Minibinder design against an AraC family transcriptional regulator from Apibacter adventoris

The starting design is a three-helix minibinder of 72 residues, modelled against an AraC family transcriptional regulator from Apibacter adventoris, or possibly one domain of it. All structures and changes in binding described here come from computation, not experiment.

Target sequence: MKLSVIREVRTNNFNDSEIINKIQTLWNDSMQDIQKLNYKGNIYGVYHKYESNYKGDYTVSIMIEDNKKGIELSLENYKIFNEEKTDKESVFLTWHKIWKLEEDGKLHRAYTYDFEKYDPSGRIEIYIKEK

Starting design: NSSFYDPELIQLMISFYMKIMEELKGLKVEEMSDEEKEELIQELAQEFKEEANIDDEDKNSFIRVLREIFFQ

The predicted pose of the binder on its target:
Amino acid sequence: MKLSVIREVRTNNFNDSEIINKIQTLWNDSMQDIQKLNYKGNIYGVYHKYESNYKGDYTVSIMIEDNKKGIELSLENYKIFNEEKTDKESVFLTWHKIWKLEEDGKLHRAYTYDFEKYDPSGRIEIYIKEK
Amino acid sequence: NSSFYDPELIQLMISFYMKIMEELKGLKVEEMSDEEKEELIQELAQEFKEEANIDDEDKNSFIRVLREIFFQ
Repeated sequence: MKLSVIREVRTNNFNDSEIINKIQTLWNDSMQDIQKLNYKGNIYGVYHKYESNYKGDYTVSIMIEDNKKGIELSLENYKIFNEEKTDKESVFLTWHKIWKLEEDGKLHRAYTYDFEKYDPSGRIEIYIKEK
Repeated sequence: NSSFYDPELIQLMISFYMKIMEELKGLKVEEMSDEEKEELIQELAQEFKEEANIDDEDKNSFIRVLREIFFQ
């Protein structure tokens, strides 16, 4: 799969006082750029460049499919979490399930590239890289 | 004209919840009464609303998420 970055930001869940503003700006500006490109495909919220795990610094990027300029992302060793519902609450509850699985030792996350895939039809999938 | 996705709100909820996740484990929410759970949900959702400067509709989305988690 070939992806290119629209916008990205570096943050930390625990010690970045600007994280709320960073997330809001990231999505607002990225969606404006995507609209200017007249892009109608899948949109990706990508978490990567992890310093360590969820406690460390990471980069969040908004990416789109780009067969010409995109960088190849291998889908090997991913666990995929599908949503039957297409609402934002169900997506969060899926993340909560992922965190619970990790806490219980039932999911061994690699902390390389993890992403949310937003399909134009409204389907949302969460891809978690396993060790 | 309604947004089918709300990835911004999803990521805001993720960020806020991850920040407090260890504190929630220490509180042992599963041992709280229903009244204590509801009070905690309202406090967390109000804090999220204020930090993210979101409206009551988005606050209510987070309330529903927390109820699914706390009343399991």

The binder's first helix lies between two helical stretches of the target, one bearing Ile20, Gln24 and Trp27, the other Phe92, Trp95 and Trp99. Its second helix meets target Ile20 and Gln24, and its third runs past target Lys88, Glu89 and Leu93. Each round makes substitutions in the current lead, initially the starting design, and is judged against it.

Round 1 tries P7I/Q11L. Binder Pro7 rests against target Trp27 and Tyr118, while binder Gln11 hydrogen-bonds to target Trp27 and Tyr47. The variant ranks worse and is dropped. Ile7 keeps the proline's partners, but Leu11 touches only target Ile23, and binder Tyr5 loses its contacts. Leucine's inability to make the hydrogen bonds is a plausible cause.

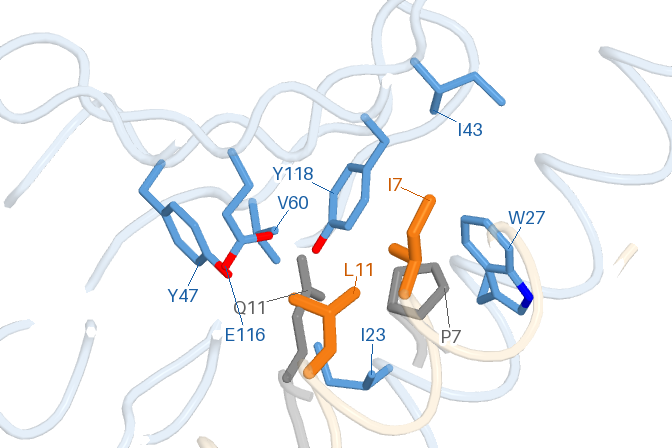
Q11L and P7I near target Trp27, Tyr47 and Tyr118, with old side chains in gray, new ones in orange and target residues in blue. Throughout, dashed lines are the polar contacts of just the one model drawn; the description keeps to bonds found in a majority of the models.

Round 2 tests Y17T/K25H. Binder Tyr17 lies against target Phe92, His96 and Trp99 and hydrogen-bonds to the histidine; binder Lys25 forms a salt bridge with target Glu103. By the model, the variant is much less likely to bind. Thr17 reaches only Phe92, and His25 has no lasting partner. Threonine is probably too short to cover this aromatic patch, though the lost salt bridge may also count.

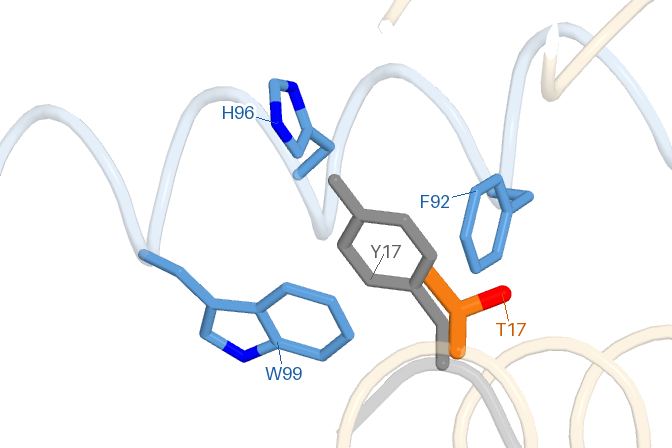
Y17T beside target Phe92, His96 and Trp99.

In round 3 the substitutions are A52K/I69T. Binder Ala52 sits against target Ile20, with a backbone hydrogen bond to target Gln24, and binder Ile69 contacts target Leu93 and His96. The pair is predicted to be severely damaging. The model cannot place the binder reliably, so there are no new contacts to interpret. Lysine may crowd a close approach, or threonine may be too polar for its site.

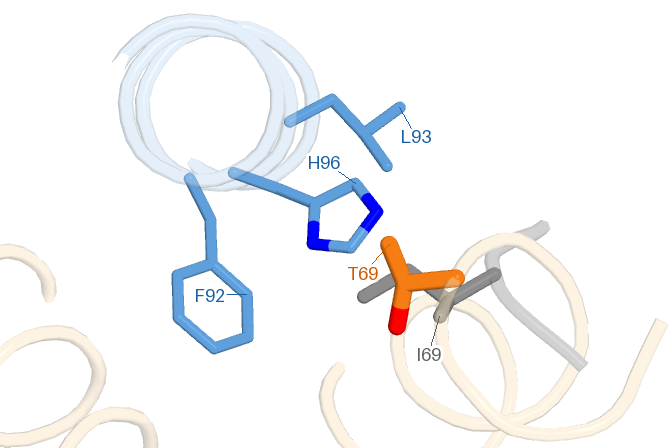
I69T near target Phe92, Leu93 and His96.

Round 4 brings Q11Y/S61Y, replacing the binder glutamine that bonds to target Trp27 and Tyr47 and the serine that bonds to target Glu89. The modelled interaction gets much weaker. Yet Tyr11 reaches target Ile23 and Val60 and hydrogen-bonds to Glu116 and the Gly45 backbone, while Tyr61 bonds to the backbone of target Lys88 and Glu89. These contacts do not explain the result, though two bulky rings could strain the fit.

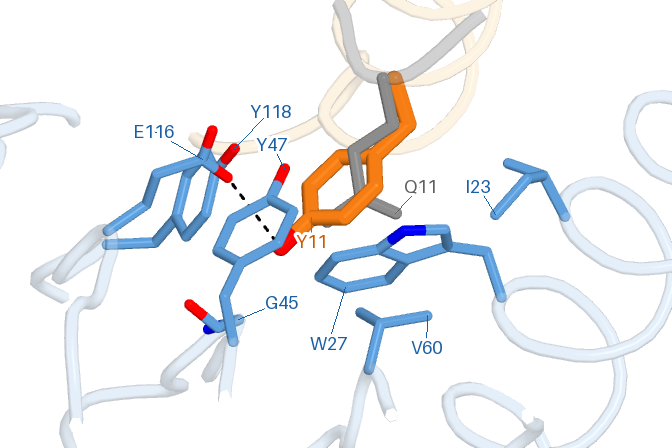
Q11Y among target Ile23, Trp27, Gly45, Tyr47 and Glu116.

Round 5 makes Y5F/E8P. Binder Tyr5 touches target Tyr118, Gly122 and Ile124, and binder Glu8 touches target Gln24 and Trp27. This design ranks worse. Phe5 shifts to target Met31 and Tyr118, and Pro8 retains only Trp27. Proline lacks a backbone amide hydrogen and may disturb the first helix here.

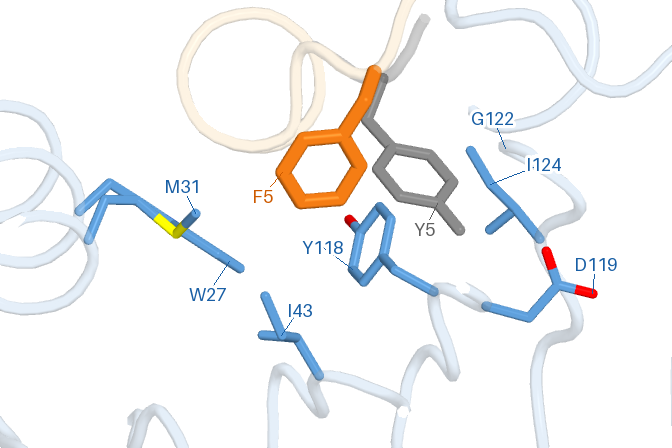
Y5F near target Met31, Tyr118, Gly122 and Ile124.

Round 6 changes the same tyrosine, still against target Tyr118, Gly122 and Ile124, in Y5T/M18R. Binder Met18 contacts target Asn13, Tyr54 and Trp99. The pair is predicted to be advantageous and becomes the current lead. Thr5 makes no persistent contact, while Arg18 stays against Tyr54 and Trp99, close to the like charge of target Arg109. Binder Glu22 picks up target Phe14, and the Lys25 salt bridge disappears. Arginine's flat, charged end can interact well with aromatic rings, which might offset the repulsion, but neither substitution can be credited alone.

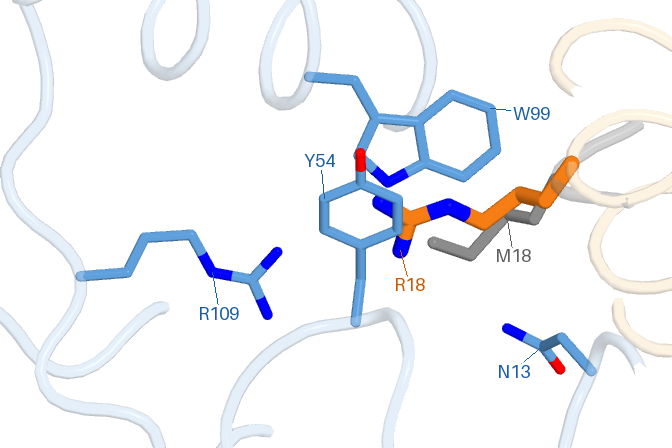
M18R with target Asn13, Tyr54, Trp99 and Arg109.

Round 7 applies Q11H/Y17I to the new lead. Binder Gln11 hydrogen-bonds to target Trp27 and Tyr47, and binder Tyr17 to target His96. The result ranks far worse. His11 bonds to target Tyr58 instead and leaves Trp27, while Ile17 keeps target Phe92 and Trp99 but loses His96. As with leucine and tyrosine at position 11, glutamine's particular hydrogen bonds are gone, which may matter more than the contacts gained.

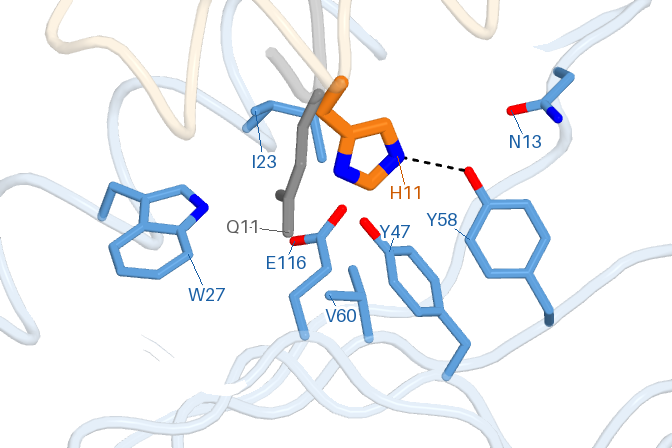
Q11H near target Trp27, Tyr47, Tyr58 and Val60.

Round 8 tests L9F/Y17L. Binder Leu9 leans on target Lys88, and Tyr17 spans target Phe92, His96 and Trp99. The model finds this variant less likely to bind. Phe9 adds a contact with Phe92, but Leu17 holds only Trp99. Threonine, isoleucine and leucine at position 17 all lose His96, suggesting that tyrosine's reach and hydroxyl group are useful.

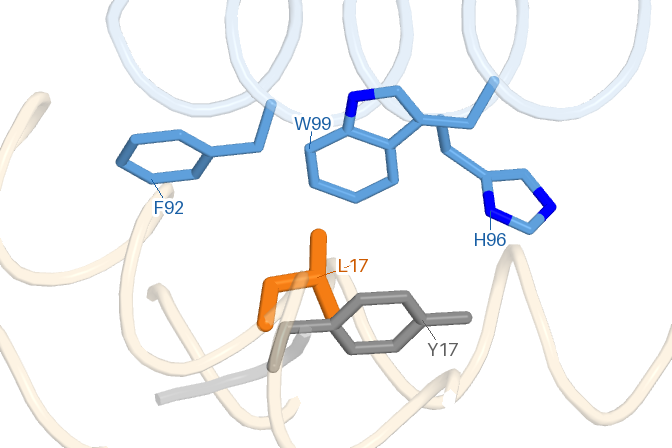
Y17L beside target Phe92, His96 and Trp99.

In round 9, L9Q/E51Q replaces the binder leucine on target Lys88 and a glutamate that only grazes target Ile20. The modelled interaction weakens. Gln51 now settles against Ile20, whereas Gln9 hardly reaches Lys88. A polar side chain at position 9 may be a poorer cover for the lysine's hydrocarbon stem.

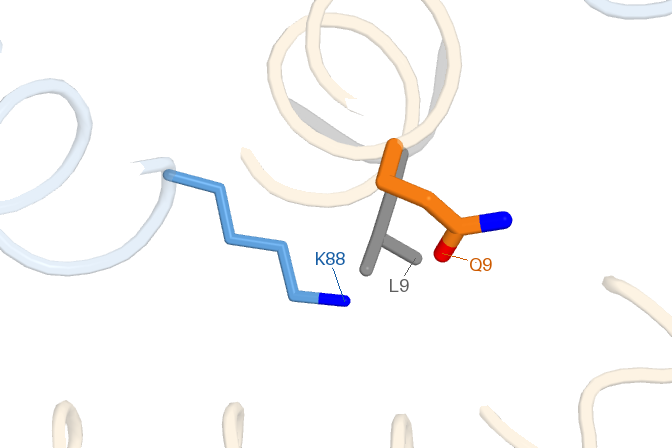
L9Q next to target Lys88.

Round 10 combines P7G/L9F. Binder Pro7 contacts target Trp27 and Tyr118, and Leu9 contacts target Lys88. The design ranks better and takes over as the current lead, keeping Y5T/M18R. Gly7 makes only glancing contact, Phe9 lies on Lys88, and binder Phe4 gains Tyr118. Removing the proline ring may let Phe4 settle closer, an opening that isoleucine would not offer. L9F also appeared in round 8, where Y17L may have masked any benefit, but its own effect is not isolated.

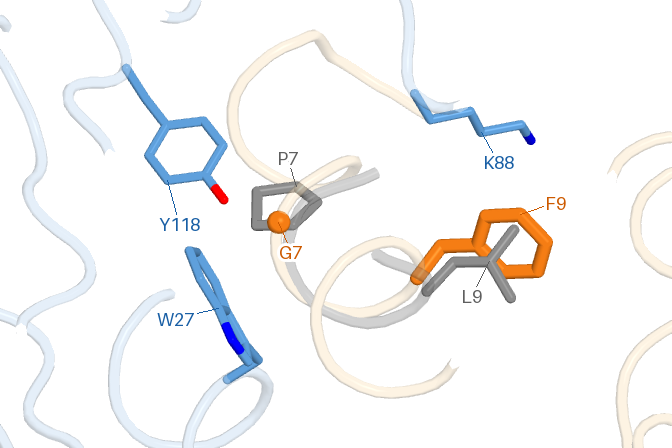
P7G and L9F with target Trp27, Lys88 and Tyr118.

Round 11 introduces I14F/E22V. Binder Ile14 nestles among target Phe92, Trp95 and Trp99, and Glu22 touches target Phe14. The substitutions are predicted to be very damaging. Val22 preserves its contact, but the binder's new Phe14 meets only Trp95, and binder Tyr17 loses its packing against target His96. A rigid ring probably fits this hollow less well than branched isoleucine.

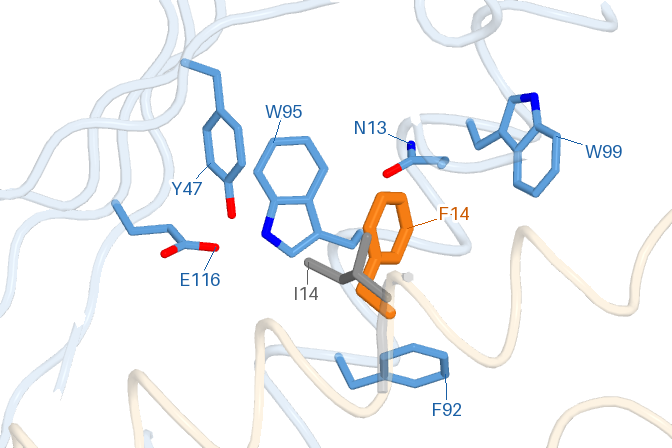
I14F among target Phe92, Trp95 and Trp99.

Round 12 tries A52H/V65Y. The backbone of binder Ala52 bonds to target Gln24, and binder Val65 sits against target Glu89 and Phe92. This variant is far less likely to bind, by the model, and yields no dependable placement. Both substitutions add bulk close to the target, so crowding is a reasonable guess. Both larger residues tried at position 52 have now accompanied this outcome.

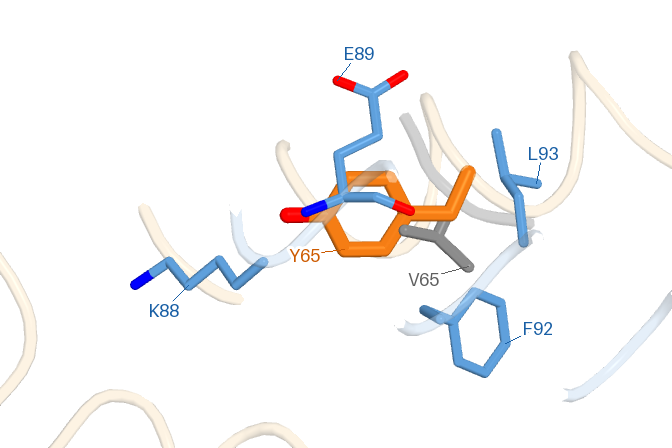
V65Y near target Lys88, Glu89, Phe92 and Leu93.

Round 13 makes S2R/D34S, at binder positions with no regular target contact. The ranking is essentially unchanged, and the current lead stays. Neither Arg2 nor Ser34 finds a partner, presumably because both lie away from the interface.

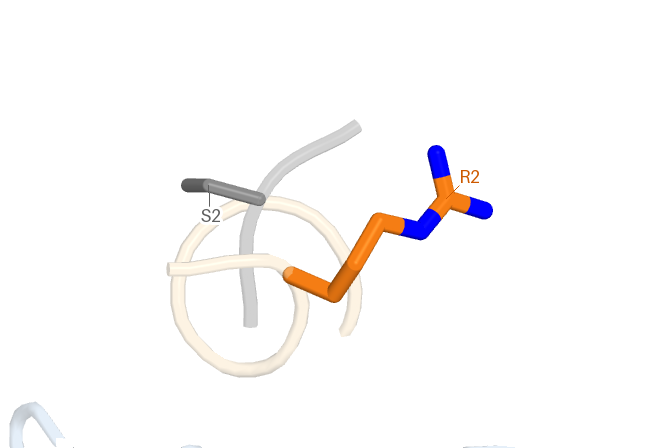
S2R, with no target residue close enough to be drawn.

Round 14 pairs F9L/S61K. Binder Phe9 rests on target Lys88, and Ser61 hydrogen-bonds to target Glu89. The modelled interaction gets weaker. Leu9 still touches Lys88, while Lys61 loses the hydrogen bond and brings its positive charge near that same lysine. Repulsion may contribute, as may losing the phenylalanine. With tyrosine also faring poorly at position 61, a small residue looks preferable there.

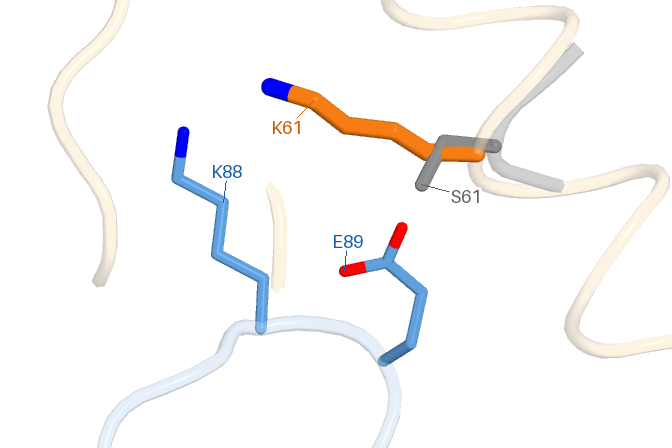
S61K beside target Lys88 and Glu89.

Round 15 tests S2R/E23R; neither binder Ser2 nor Glu23 holds on to the target. The pair is predicted to be tolerated, without displacing the current lead. Arg2 just brushes target Ser121 and Arg23 stays free, which probably explains why even a charge reversal matters little.

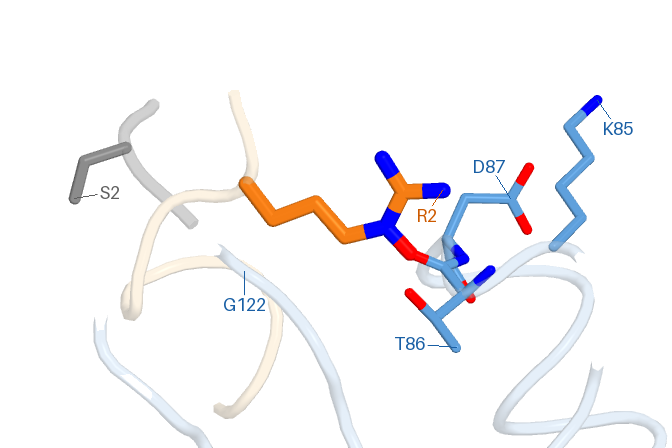
S2R near target Lys85, Thr86, Asp87 and Gly122, with the old binder laid onto the new pose.

In round 16, S2R/S3K alters the uncontacted binder Ser2 along with Ser3, which touches target Gly122. The design ranks about level and is not kept. Neither new side chain engages the target consistently, so the Gly122 contact appears dispensable.

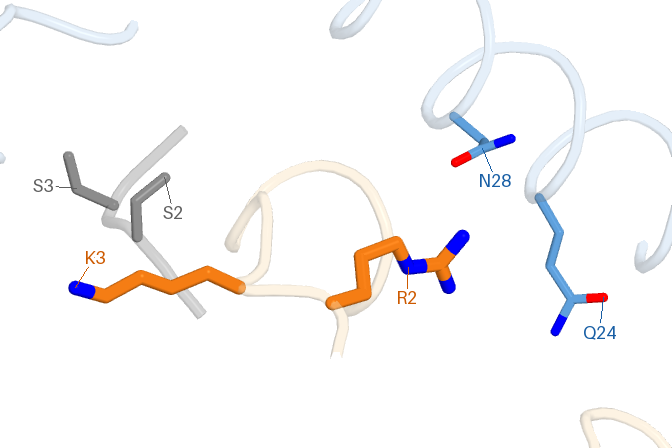
S3K and S2R near target Gln24 and Asn28, with the old binder laid onto the new pose.

Round 17 uses N1S/S2R, where binder Asn1 and Ser2 both lack stable partners. Predicted binding hardly moves, and the current lead remains. The replacements also stay free, and binder Ser3 loses target Gly122, consistent with a loosely held chain end.

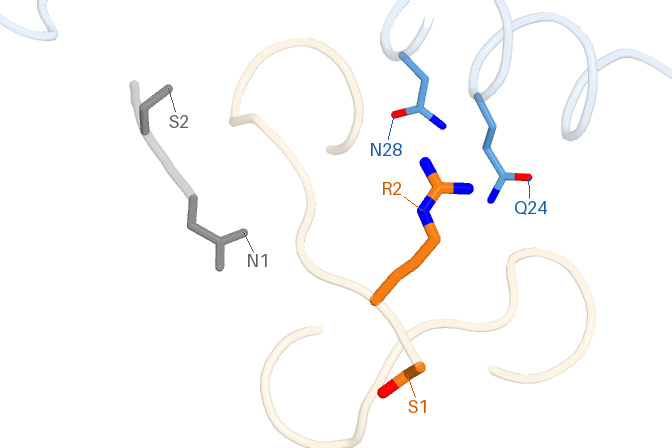
S2R and N1S near target Gln24 and Asn28, with the old binder laid onto the new pose.

Round 18 couples the same free serine with binder Ile69, which contacts target Phe92, Leu93 and His96, in S2R/I69V. The model sees little difference, so nothing is carried forward. Arg2 skims target Ser121 and Gly122, and Val69 keeps only His96. A smaller hydrophobic residue seems sufficient here. That casts suspicion on A52K in round 3, although threonine is more polar than valine.

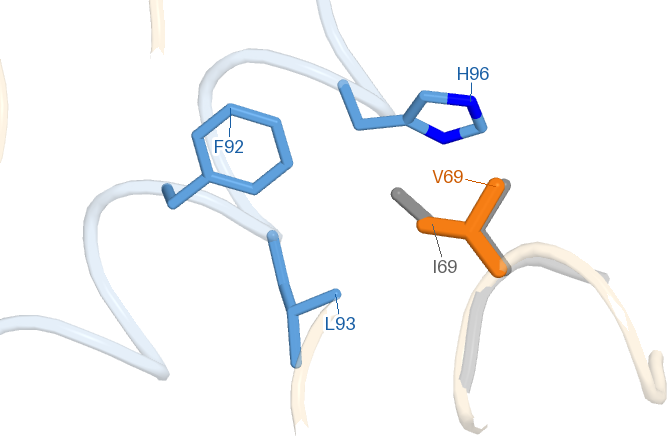
I69V near target Phe92, Leu93 and His96.

Round 19 tries S2R/S15A. Binder Ser2 is unengaged, and Ser15 touches target Ile19. The variant ranks about the same and is not adopted. Arg2 reaches target Gln24, and Ala15 keeps Ile19, suggesting that the serine hydroxyl adds little.

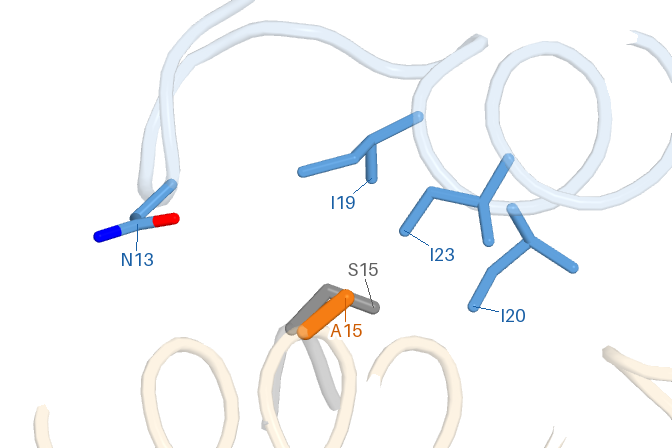
S15A near target Asn13, Ile19, Ile20 and Ile23.

The best design overall is the round 10 lead, Y5T/P7G/L9F/M18R. It ranks better than the starting design, and its interface is predicted with confidence.

Final design: NSSFTDGEFIQLMISFYRKIMEELKGLKVEEMSDEEKEELIQELAQEFKEEANIDDEDKNSFIRVLREIFFQ

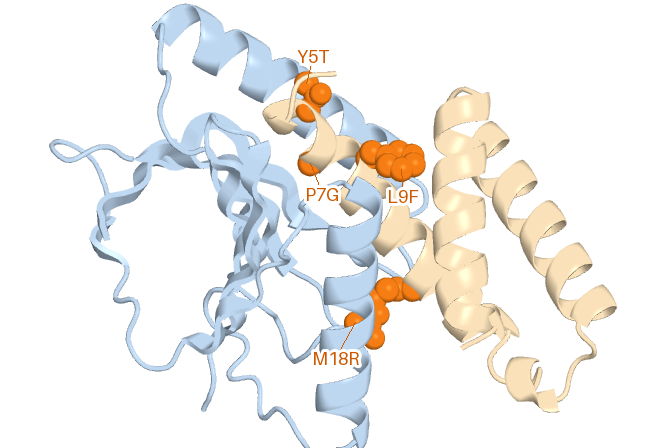
The whole final complex, with the target in pale blue, the binder in pale orange and side chains that differ from the start as orange spheres.

The predictions favor an interface carried by the binder's first helix, with the caveat that every substitution was tested in a pair. They favor glutamine at position 11 to hydrogen-bond with target Trp27, Tyr47 and Glu116, isoleucine at 14 among target Phe92, Trp95 and Trp99, and tyrosine at 17 to reach target His96. Arginine at 18 against target Tyr54 and Trp99 is favored together with threonine at 5, and phenylalanine at 9 over target Lys88 together with glycine at 7.

On the other helices, the model prefers small side chains where the binder comes close: Ala52 by target Gln24, and Ser61 and Val65 by target Glu89. Positions 1 to 3, 23 and 34 appear permissive, and alanine at 15 and valine at 69 are predicted to be tolerated. The predictions argue against bulk at 14, 52, 61 and 65, shorter side chains at 17, proline at 8, a polar residue at 9, positive charge at 61 beside target Lys88, and giving up the hydrogen bonds of Gln11, even for more extensive contact.